# Tuning an antibody Fv against a Shewanella SpoIIAA family protein

The target was a SpoIIAA family protein from Shewanella.

Target sequence: MITLTPQGNTLSVAGRLDAAVVKQLWPEVATLVPADTSCLDLRQLSYSDSAGVAFLLELWQRAHSRGQSITLMSPSPQLGKLIALYDLEAFFVEEA

Starting heavy chain (HC) and light chain (LC), each numbered sequentially: VH: QITLKESGPTLVKPTQTLTLTCTFSGFSLSARYVQFSWIRQPPGKALEWLASILLEHLKNYNPSLKSRLTVTKDTSKNQVVLTMTNMDPVDTATYYCARIEGMTFDYWGQGTLVTVSS VL: DIQMTQSPSSLSTSVGDRVTITCRASQDISNYLAWYQQKPGKAPKLLIYDASSLQSGVASRFSGSGSGTDFTFTISSLQPEDVATYFCQQYYDDPFTFGQGTKLEIK

This is the structural model for those sequences.
Amino acid sequence: MITLTPQGNTLSVAGRLDAAVVKQLWPEVATLVPADTSCLDLRQLSYSDSAGVAFLLELWQRAHSRGQSITLMSPSPQLGKLIALYDLEAFFVEEA
Amino acid sequence: QITLKESGPTLVKPTQTLTLTCTFSGFSLSARYVQFSWIRQPPGKALEWLASILLEHLKNYNPSLKSRLTVTKDTSKNQVVLTMTNMDPVDTATYYCARIEGMTFDYWGQGTLVTVSS
Amino acid sequence: DIQMTQSPSSLSTSVGDRVTITCRASQDISNYLAWYQQKPGKAPKLLIYDASSLQSGVASRFSGSGSGTDFTFTISSLQPEDVATYFCQQYYDDPFTFGQGTKLEIK
């Protein structure tokens, strides 16, 4: 299960993001991130597979293509392992 | 002020279908981004999560009850509706509507007691 | 399903006492645990999330700790208004599951 919670300019992403969840979310992919969002907070994203990571990058790419700068923030330890495995560190910002 | 209120029958006979409505208001966000859950509590027992809904494409059900549950959300009416088929006396519980934020339940309705008996 | 086991099932103490309640998960859930307060006839109220983070508007006498499988909820100095049932919730994996609760009374 996944939840998406806007608060100010942050969209919090929580739960588990796998291929099945990505398939459920895909019909909304173009509008899932609010236009005023500048940050996707990932600290409560406890699990992701490769489809989940690809979906996060798709959201990032679509936002940047429309001139919206967003940051992928605070990946969980499990997500951090995938980020390191696929050399994707440039897209993510650790909690300061 | 954020409010959630459950409504529906308080007495249901075995085998009947229960329909509960949660009416919500007071959220500063568009209702499209507010995710809701149904949670029940049998008398003197632990809470049991039933279902959650954000969008018609993003619903989740407790696997043990999935075949009996349907959840829908109508943002134009500010309503979330739970339908539960084939009710049994063991389904007697207080049924809550709650907002889920992150993966926790930060706003709850007052609950409605549903009794299932002949 | 991840089972949550609380201890004790009930507790009777005096105003001003330190109260400790524990919750054990049947598997490692990292820090994905919340604590709720439920007064008789009322809906639950979220107190603690992510094992140790205090929800906005919640009194500082409430705290939580732990990670993995063993979690602790503490009231540093019990107040009369704290009479309630307290329970944990895991949100590591579906379905969300709750502890059976700990009934707290003042003697």

All structures and binding changes here are computational predictions, not laboratory observations.

Round 1 swapped HC methionine 103 to glycine, and computed binding went down. The methionine had rested against the target's Met1, Thr3, Ala14 and Gly15. The variant could not be placed reliably, but glycine has no side chain and presumably left that patch uncovered. The starting design remained the incumbent, the best so far and the base for the next swap.

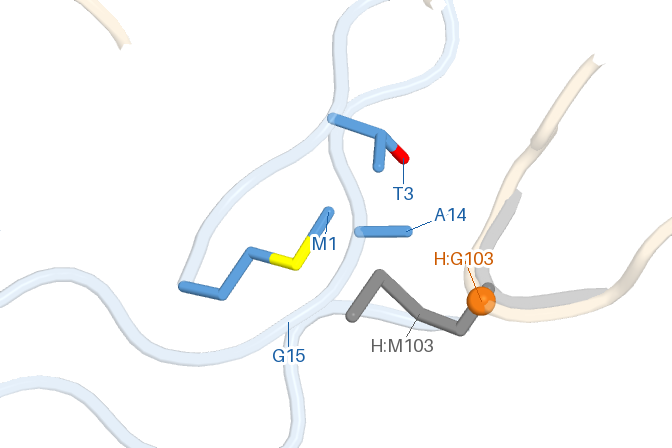
HC methionine 103 (old side chain, gray) to glycine (new, orange), overlaid on the earlier pose, with target Met1, Thr3, Ala14 and Gly15 in blue. Each close-up shows one of several predicted models, with close polar atoms joined by dashes; the text goes by what most predictions agree on, which may be fewer bonds.

Round 2 paired HC leucine 55 to valine with HC histidine 57 to leucine, and underperformed in silico. The original residues had touched target Glu28 and Pro27, respectively. Valine may have been too short, or leucine a poor substitute for a polar ring, but no dependable pose emerged and neither swap was tested alone.

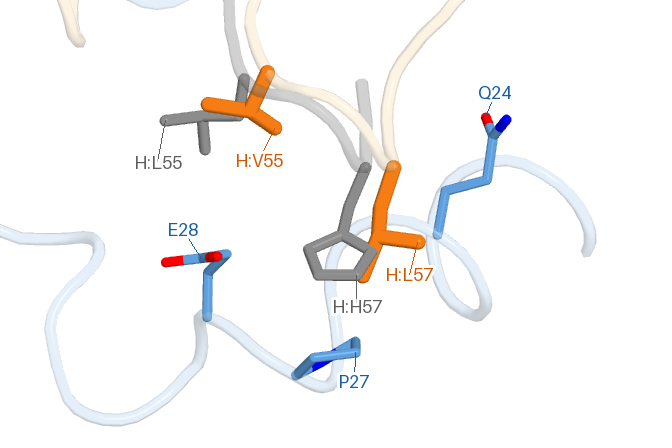
HC leucine 55 to valine and histidine 57 to leucine, near target Gln24, Pro27 and Glu28.

HC glutamine 35 to aspartate, in round 3, was expected to hurt. Glutamine had sat against target Thr3, while aspartate's contacts were uncertain. A shorter, charged side chain may have lost reach and been costlier to pull out of water.

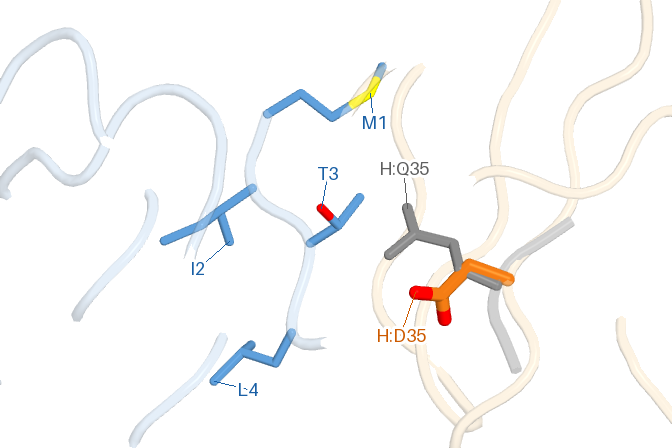
HC glutamine 35 to aspartate, with target Met1 through Leu4.

Round 4 changed HC glycine 102 to asparagine, and computed binding went up. Glycine had only grazed target Thr3, Thr5, Ala14 and Gln44. Asparagine made a backbone hydrogen bond to Thr3, hydrogen-bonded to target Ser12 and leaned on Gln44. A small amide apparently suited this polar patch, and the variant became the incumbent.

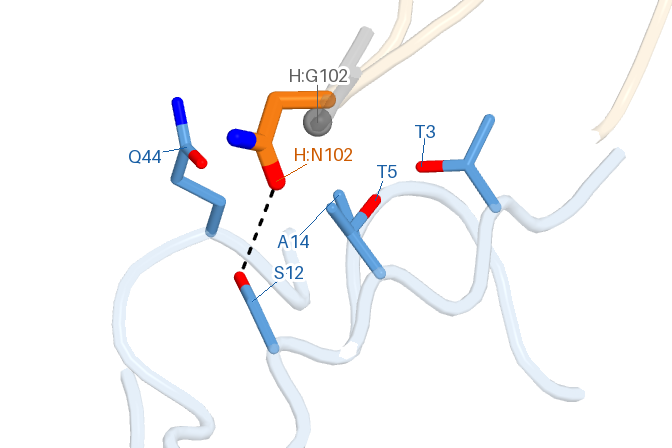
HC glycine 102 to asparagine, among target Thr3, Thr5, Ser12, Ala14 and Gln44.

In round 5, HC glutamine 35 to asparagine and HC serine 52 to tyrosine sent computed binding sharply down. In the incumbent, the glutamine hydrogen-bonded to the backbone of target Ile2 and touched Thr3, while the serine met target Met1. With no trustworthy pose, a shortened amide and a crowding ring both remained possible causes.

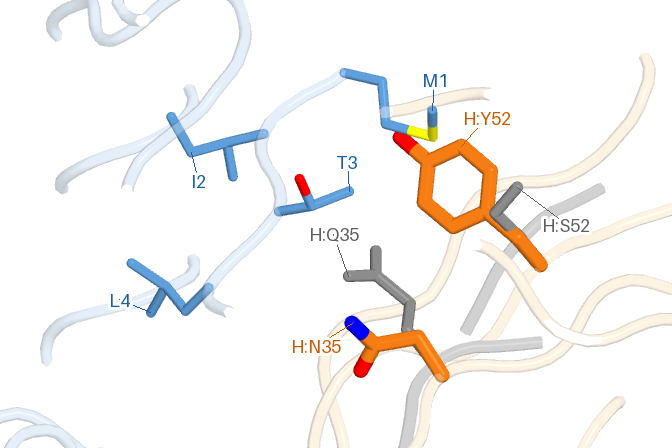
HC glutamine 35 to asparagine and serine 52 to tyrosine, beside target Met1 through Leu4.

Round 6 tried HC tyrosine 33 to phenylalanine, which underperformed in silico. The tyrosine had lain against target Pro6 and Pro34, and the variant's placement was unclear. Phenylalanine keeps the ring, so the hydroxyl probably mattered. Tyrosine had hydrogen-bonded to the target's Thr31 backbone in the starting design, though not in the incumbent.

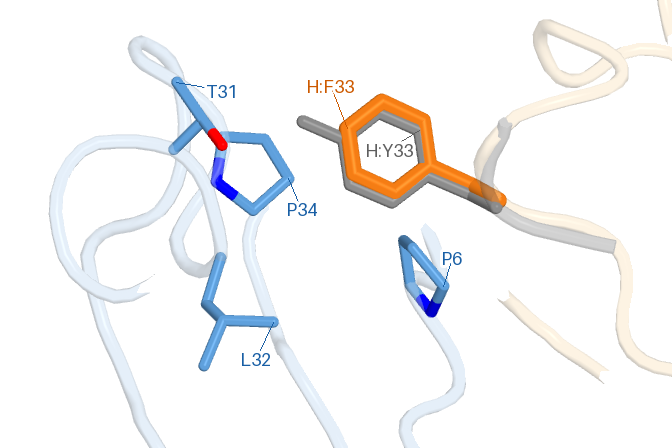
HC tyrosine 33 to phenylalanine, with target Pro6, Thr31, Leu32 and Pro34.

Round 7 combined HC methionine 103 to serine with LC aspartate 94 to methionine, a pair expected to hurt badly. HC Met103 had covered target Met1, Ile2, Thr3, Ala14 and Gly15, and LC Asp94 had touched Met1. No clear pose resulted. Losing the long HC side chain echoed round 1, although the LC swap could have contributed.

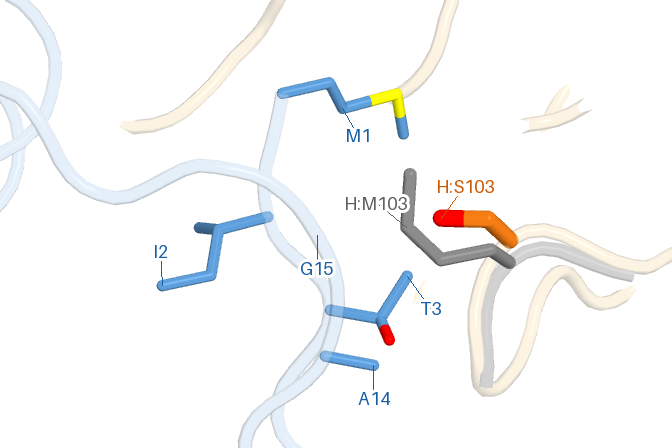
HC methionine 103 to serine, overlaid on the earlier pose, with target Met1, Ile2, Thr3, Ala14 and Gly15.

With HC leucine 29 to phenylalanine and HC asparagine 102 to aspartate, round 8 underperformed in silico by a wide margin. The leucine had touched target Pro6, and the asparagine had engaged target Thr3, Ser12 and Gln44. The new contacts could not be trusted. Aspartate adds a charge and loses a hydrogen-bond donor, but phenylalanine's bulk might equally have been responsible.

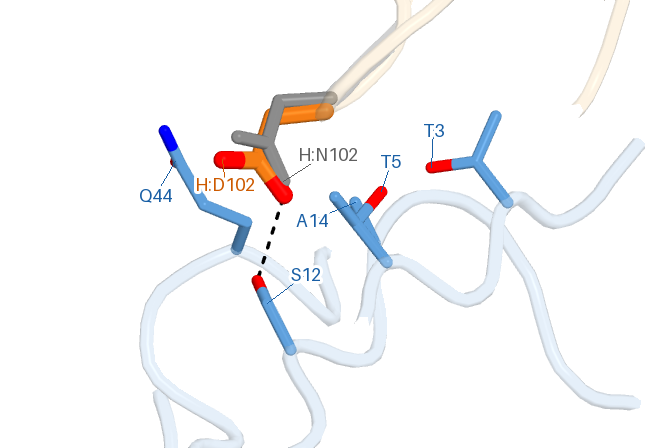
HC asparagine 102 to aspartate, among target Thr3, Thr5, Ser12, Ala14 and Gln44.

Round 9 swapped LC aspartate 50 to glycine, and computed binding held steady. A hydrogen bond to target Gln44 vanished with no lasting contact in its place, suggesting that it was worth little. The incumbent stayed.

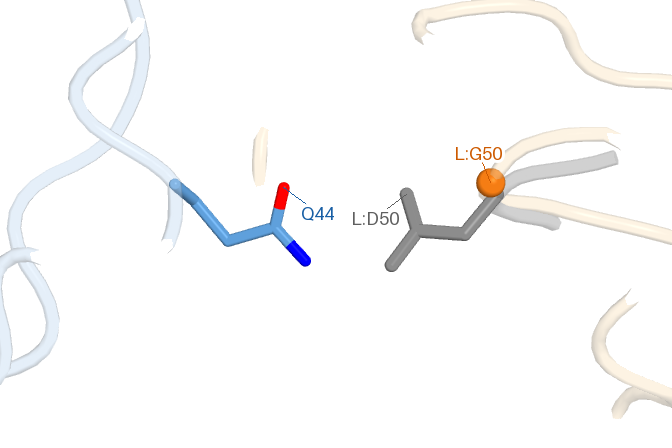
LC aspartate 50 to glycine, beside target Gln44.

In round 10, LC aspartate 93 to asparagine and LC aspartate 94 to asparagine drove computed binding far down. LC Asp93 had formed a salt bridge with target Arg16, and LC Asp94 had touched target Met1. The variant had no convincing pose. Both swaps preserve size, so the loss of negative charge was a plausible cause.

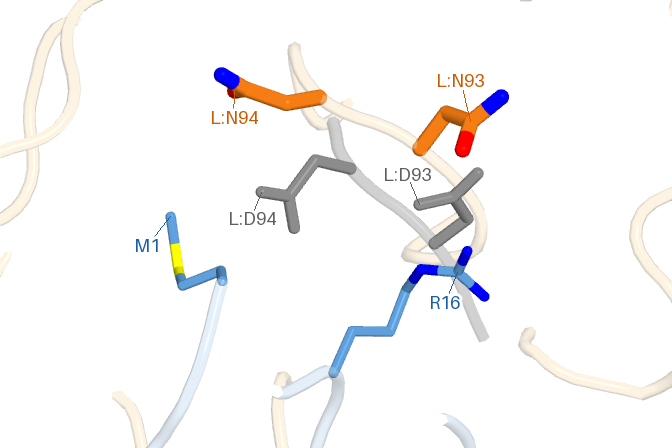
LC aspartates 93 and 94 to asparagine, near target Met1 and Arg16.

Round 11 brought HC alanine 31 to asparagine and HC isoleucine 100 to leucine, and outperformed the incumbent in silico. HC position 31 made no consistent contact either way, while HC Leu100 kept target Thr3 and let go of Met1. Elsewhere, HC Tyr33 reached target Leu4, HC Trp49 met Met1, and HC Asn102 gained a hydrogen bond to target Thr5. Meanwhile HC Leu29, Gln35 and Leu58 lost their packing against target Pro6, Thr3 and Ile2, respectively. The benefit may have come from this resettling, and both swaps were carried forward.

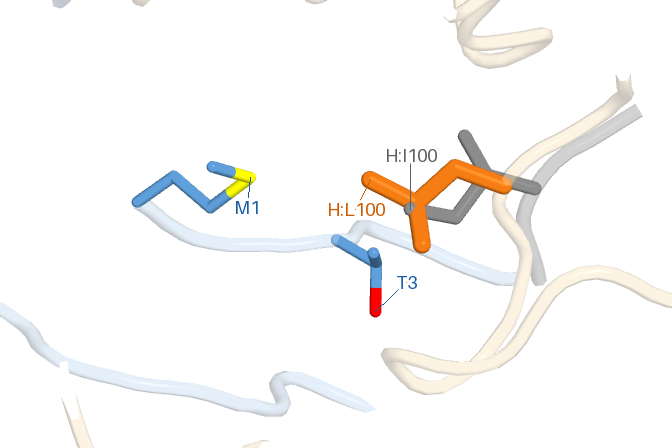
HC isoleucine 100 to leucine, with target Met1 and Thr3.

LC phenylalanine 96 to leucine, in round 12, was expected to help and joined the incumbent. Both side chains touched target Met1, but now HC Asn102 and LC Asp50 also pressed against target Gln44. The smaller hydrophobic residue perhaps let the surfaces settle closer.

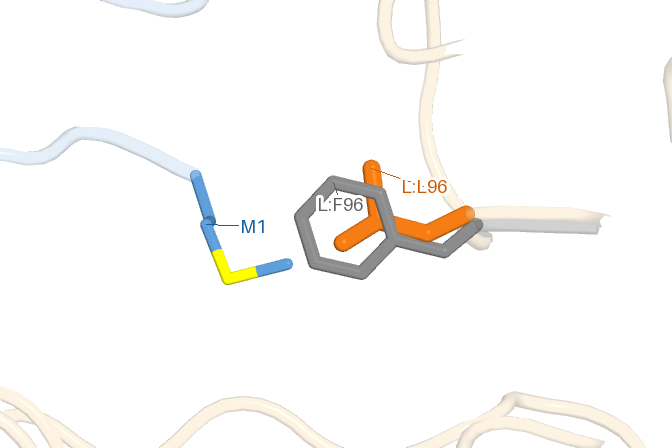
LC phenylalanine 96 to leucine, beside target Met1.

Round 13 changed HC asparagine 60 to aspartate and left computed binding about level. Either residue lay against target Met1, so this contact seemed indifferent to the added charge. The swap was not kept.

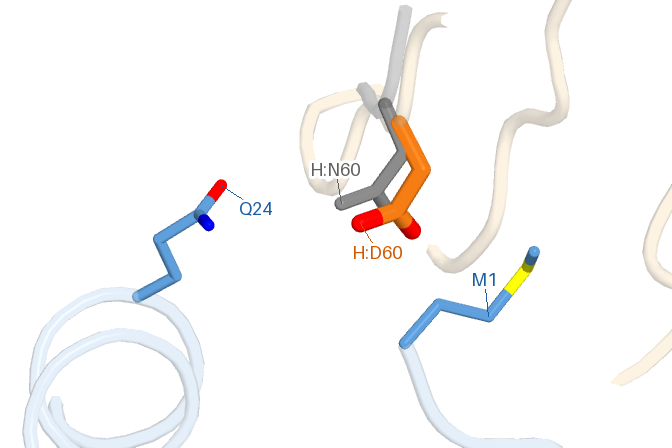
HC asparagine 60 to aspartate, with target Met1 and Gln24.

Round 14 paired LC tyrosine 32 to arginine with LC aspartate 93 to glutamate, and roughly tied in silico. Tyrosine had rested on target Gln44 and Ser46. Arginine kept the Gln44 contact and hydrogen-bonded to Ser46 and the target's Arg43 backbone. Glutamate still touched target Arg16 but lacked the salt bridge, and LC Asp50 lost its packing against Gln44. Gains and losses may have cancelled, and the incumbent stood.

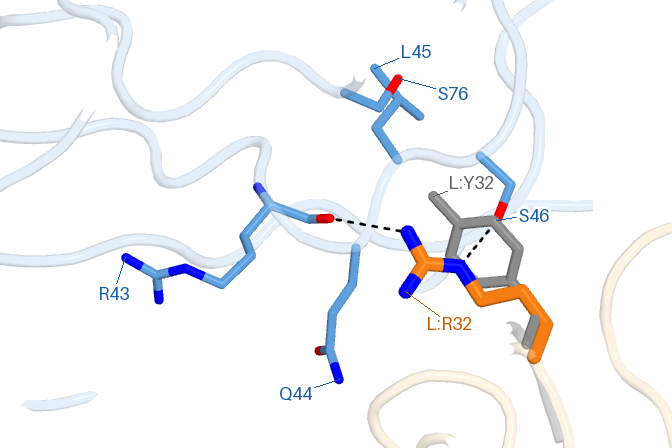
LC tyrosine 32 to arginine, near target Arg43 through Ser46 and Ser76.

In round 15, HC leucine 55 to asparagine and HC leucine 58 to isoleucine pushed computed binding up. HC Asn55 replaced a packing contact with a hydrogen bond to target Glu28, while HC Ile58 stayed on target Gln24 and Leu25. HC Lys59 gained a backbone hydrogen bond to Gln24 and HC Arg32 reached target Leu32, though HC His57 left Glu28. The loop seemed to sit better along this target helix, and both swaps entered the incumbent.

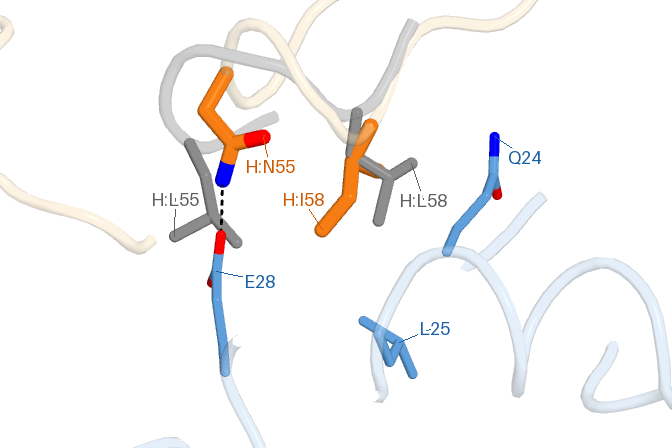
HC leucine 55 to asparagine and leucine 58 to isoleucine, with target Gln24, Leu25 and Glu28.

Round 16 returned HC asparagine 55 to leucine, which was expected to make little difference. Leucine lay against target Glu28 instead of hydrogen-bonding to it. HC Tyr33, His57 and Leu100 picked up packing against target Leu32, Glu28 and Met1, respectively, while HC Arg32 lost Leu32. The tie pointed to HC Ile58 as the likelier source of the previous gain. The incumbent kept HC Asn55.

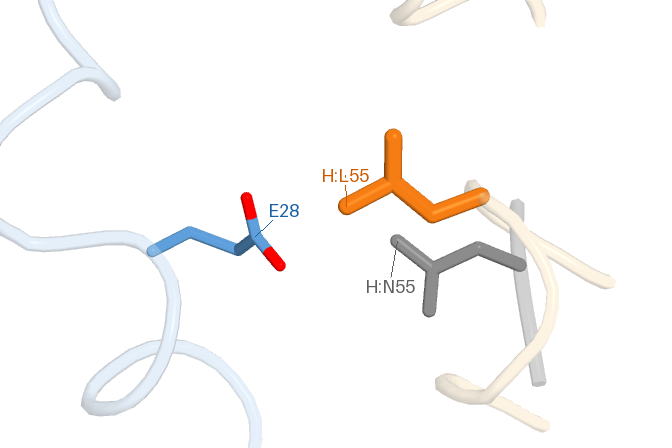
HC asparagine 55 to leucine, beside target Glu28.

Round 17 combined HC leucine 100 to valine with LC tyrosine 32 to arginine, and underperformed in silico. Valine touched target Met1 as well as Thr3. Arginine kept tyrosine's contacts with target Arg43 and Gln44, and traded packing for a hydrogen bond at Ser46. HC Ser52 gained contact with Met1, but LC Leu96 lost it, and LC Tyr92 lost its backbone hydrogen bond to Ser46. Those losses may explain the drop, though neither swap was isolated.

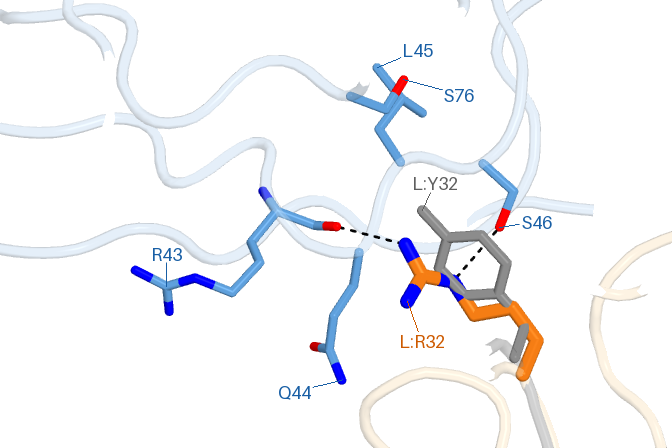
LC tyrosine 32 to arginine, with target Arg43, Gln44, Leu45, Ser46 and Ser76.

The best design in the series was the one from round 15, which far outperformed the start in silico. It carried HC Asn31, Asn55, Ile58, Leu100 and Asn102, together with LC Leu96.

Its sequence: VH: QITLKESGPTLVKPTQTLTLTCTFSGFSLSNRYVQFSWIRQPPGKALEWLASILNEHIKNYNPSLKSRLTVTKDTSKNQVVLTMTNMDPVDTATYYCARLENMTFDYWGQGTLVTVSS VL: DIQMTQSPSSLSTSVGDRVTITCRASQDISNYLAWYQQKPGKAPKLLIYDASSLQSGVASRFSGSGSGTDFTFTISSLQPEDVATYFCQQYYDDPLTFGQGTKLEIK

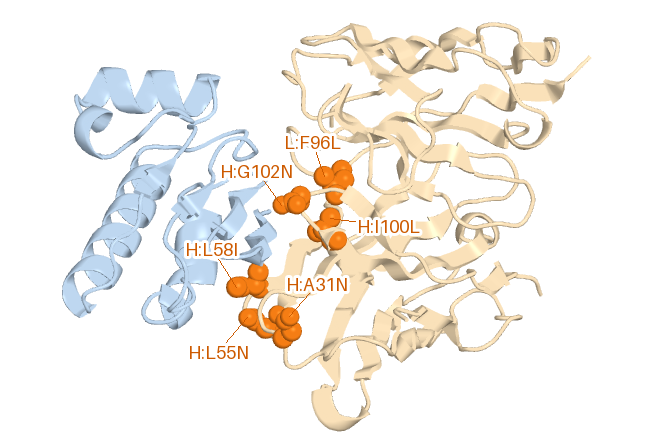
The whole final complex, with the target in pale blue, the binder in pale orange and side chains that differ from the start as orange spheres.

Overall, the predictions favored a binder that covered the target's N-terminal stretch with hydrophobic side chains and neutral amides. That meant a long methionine at HC 103, leucine at LC 96 against target Met1, and leucine at HC 100 (introduced together with HC Asn31) against target Thr3. HC Gln35 and Asn102 supplied hydrogen bonds to the target's strands. Around that core, the predictions favored tyrosine at HC 33 by target Pro6 and Pro34, and probably isoleucine at HC 58 on the helix and acidic residues at LC 93 and 94. HC Arg32 formed a modelled salt bridge to target Glu28 but was never varied.

LC 50, HC 55 and HC 60 each tolerated a single swap. The changes to avoid, by these predictions, were shrinking HC Met103, replacing HC Gln35 with aspartate, removing the hydroxyl of HC Tyr33, and neutralizing LC Asp93 and Asp94 together.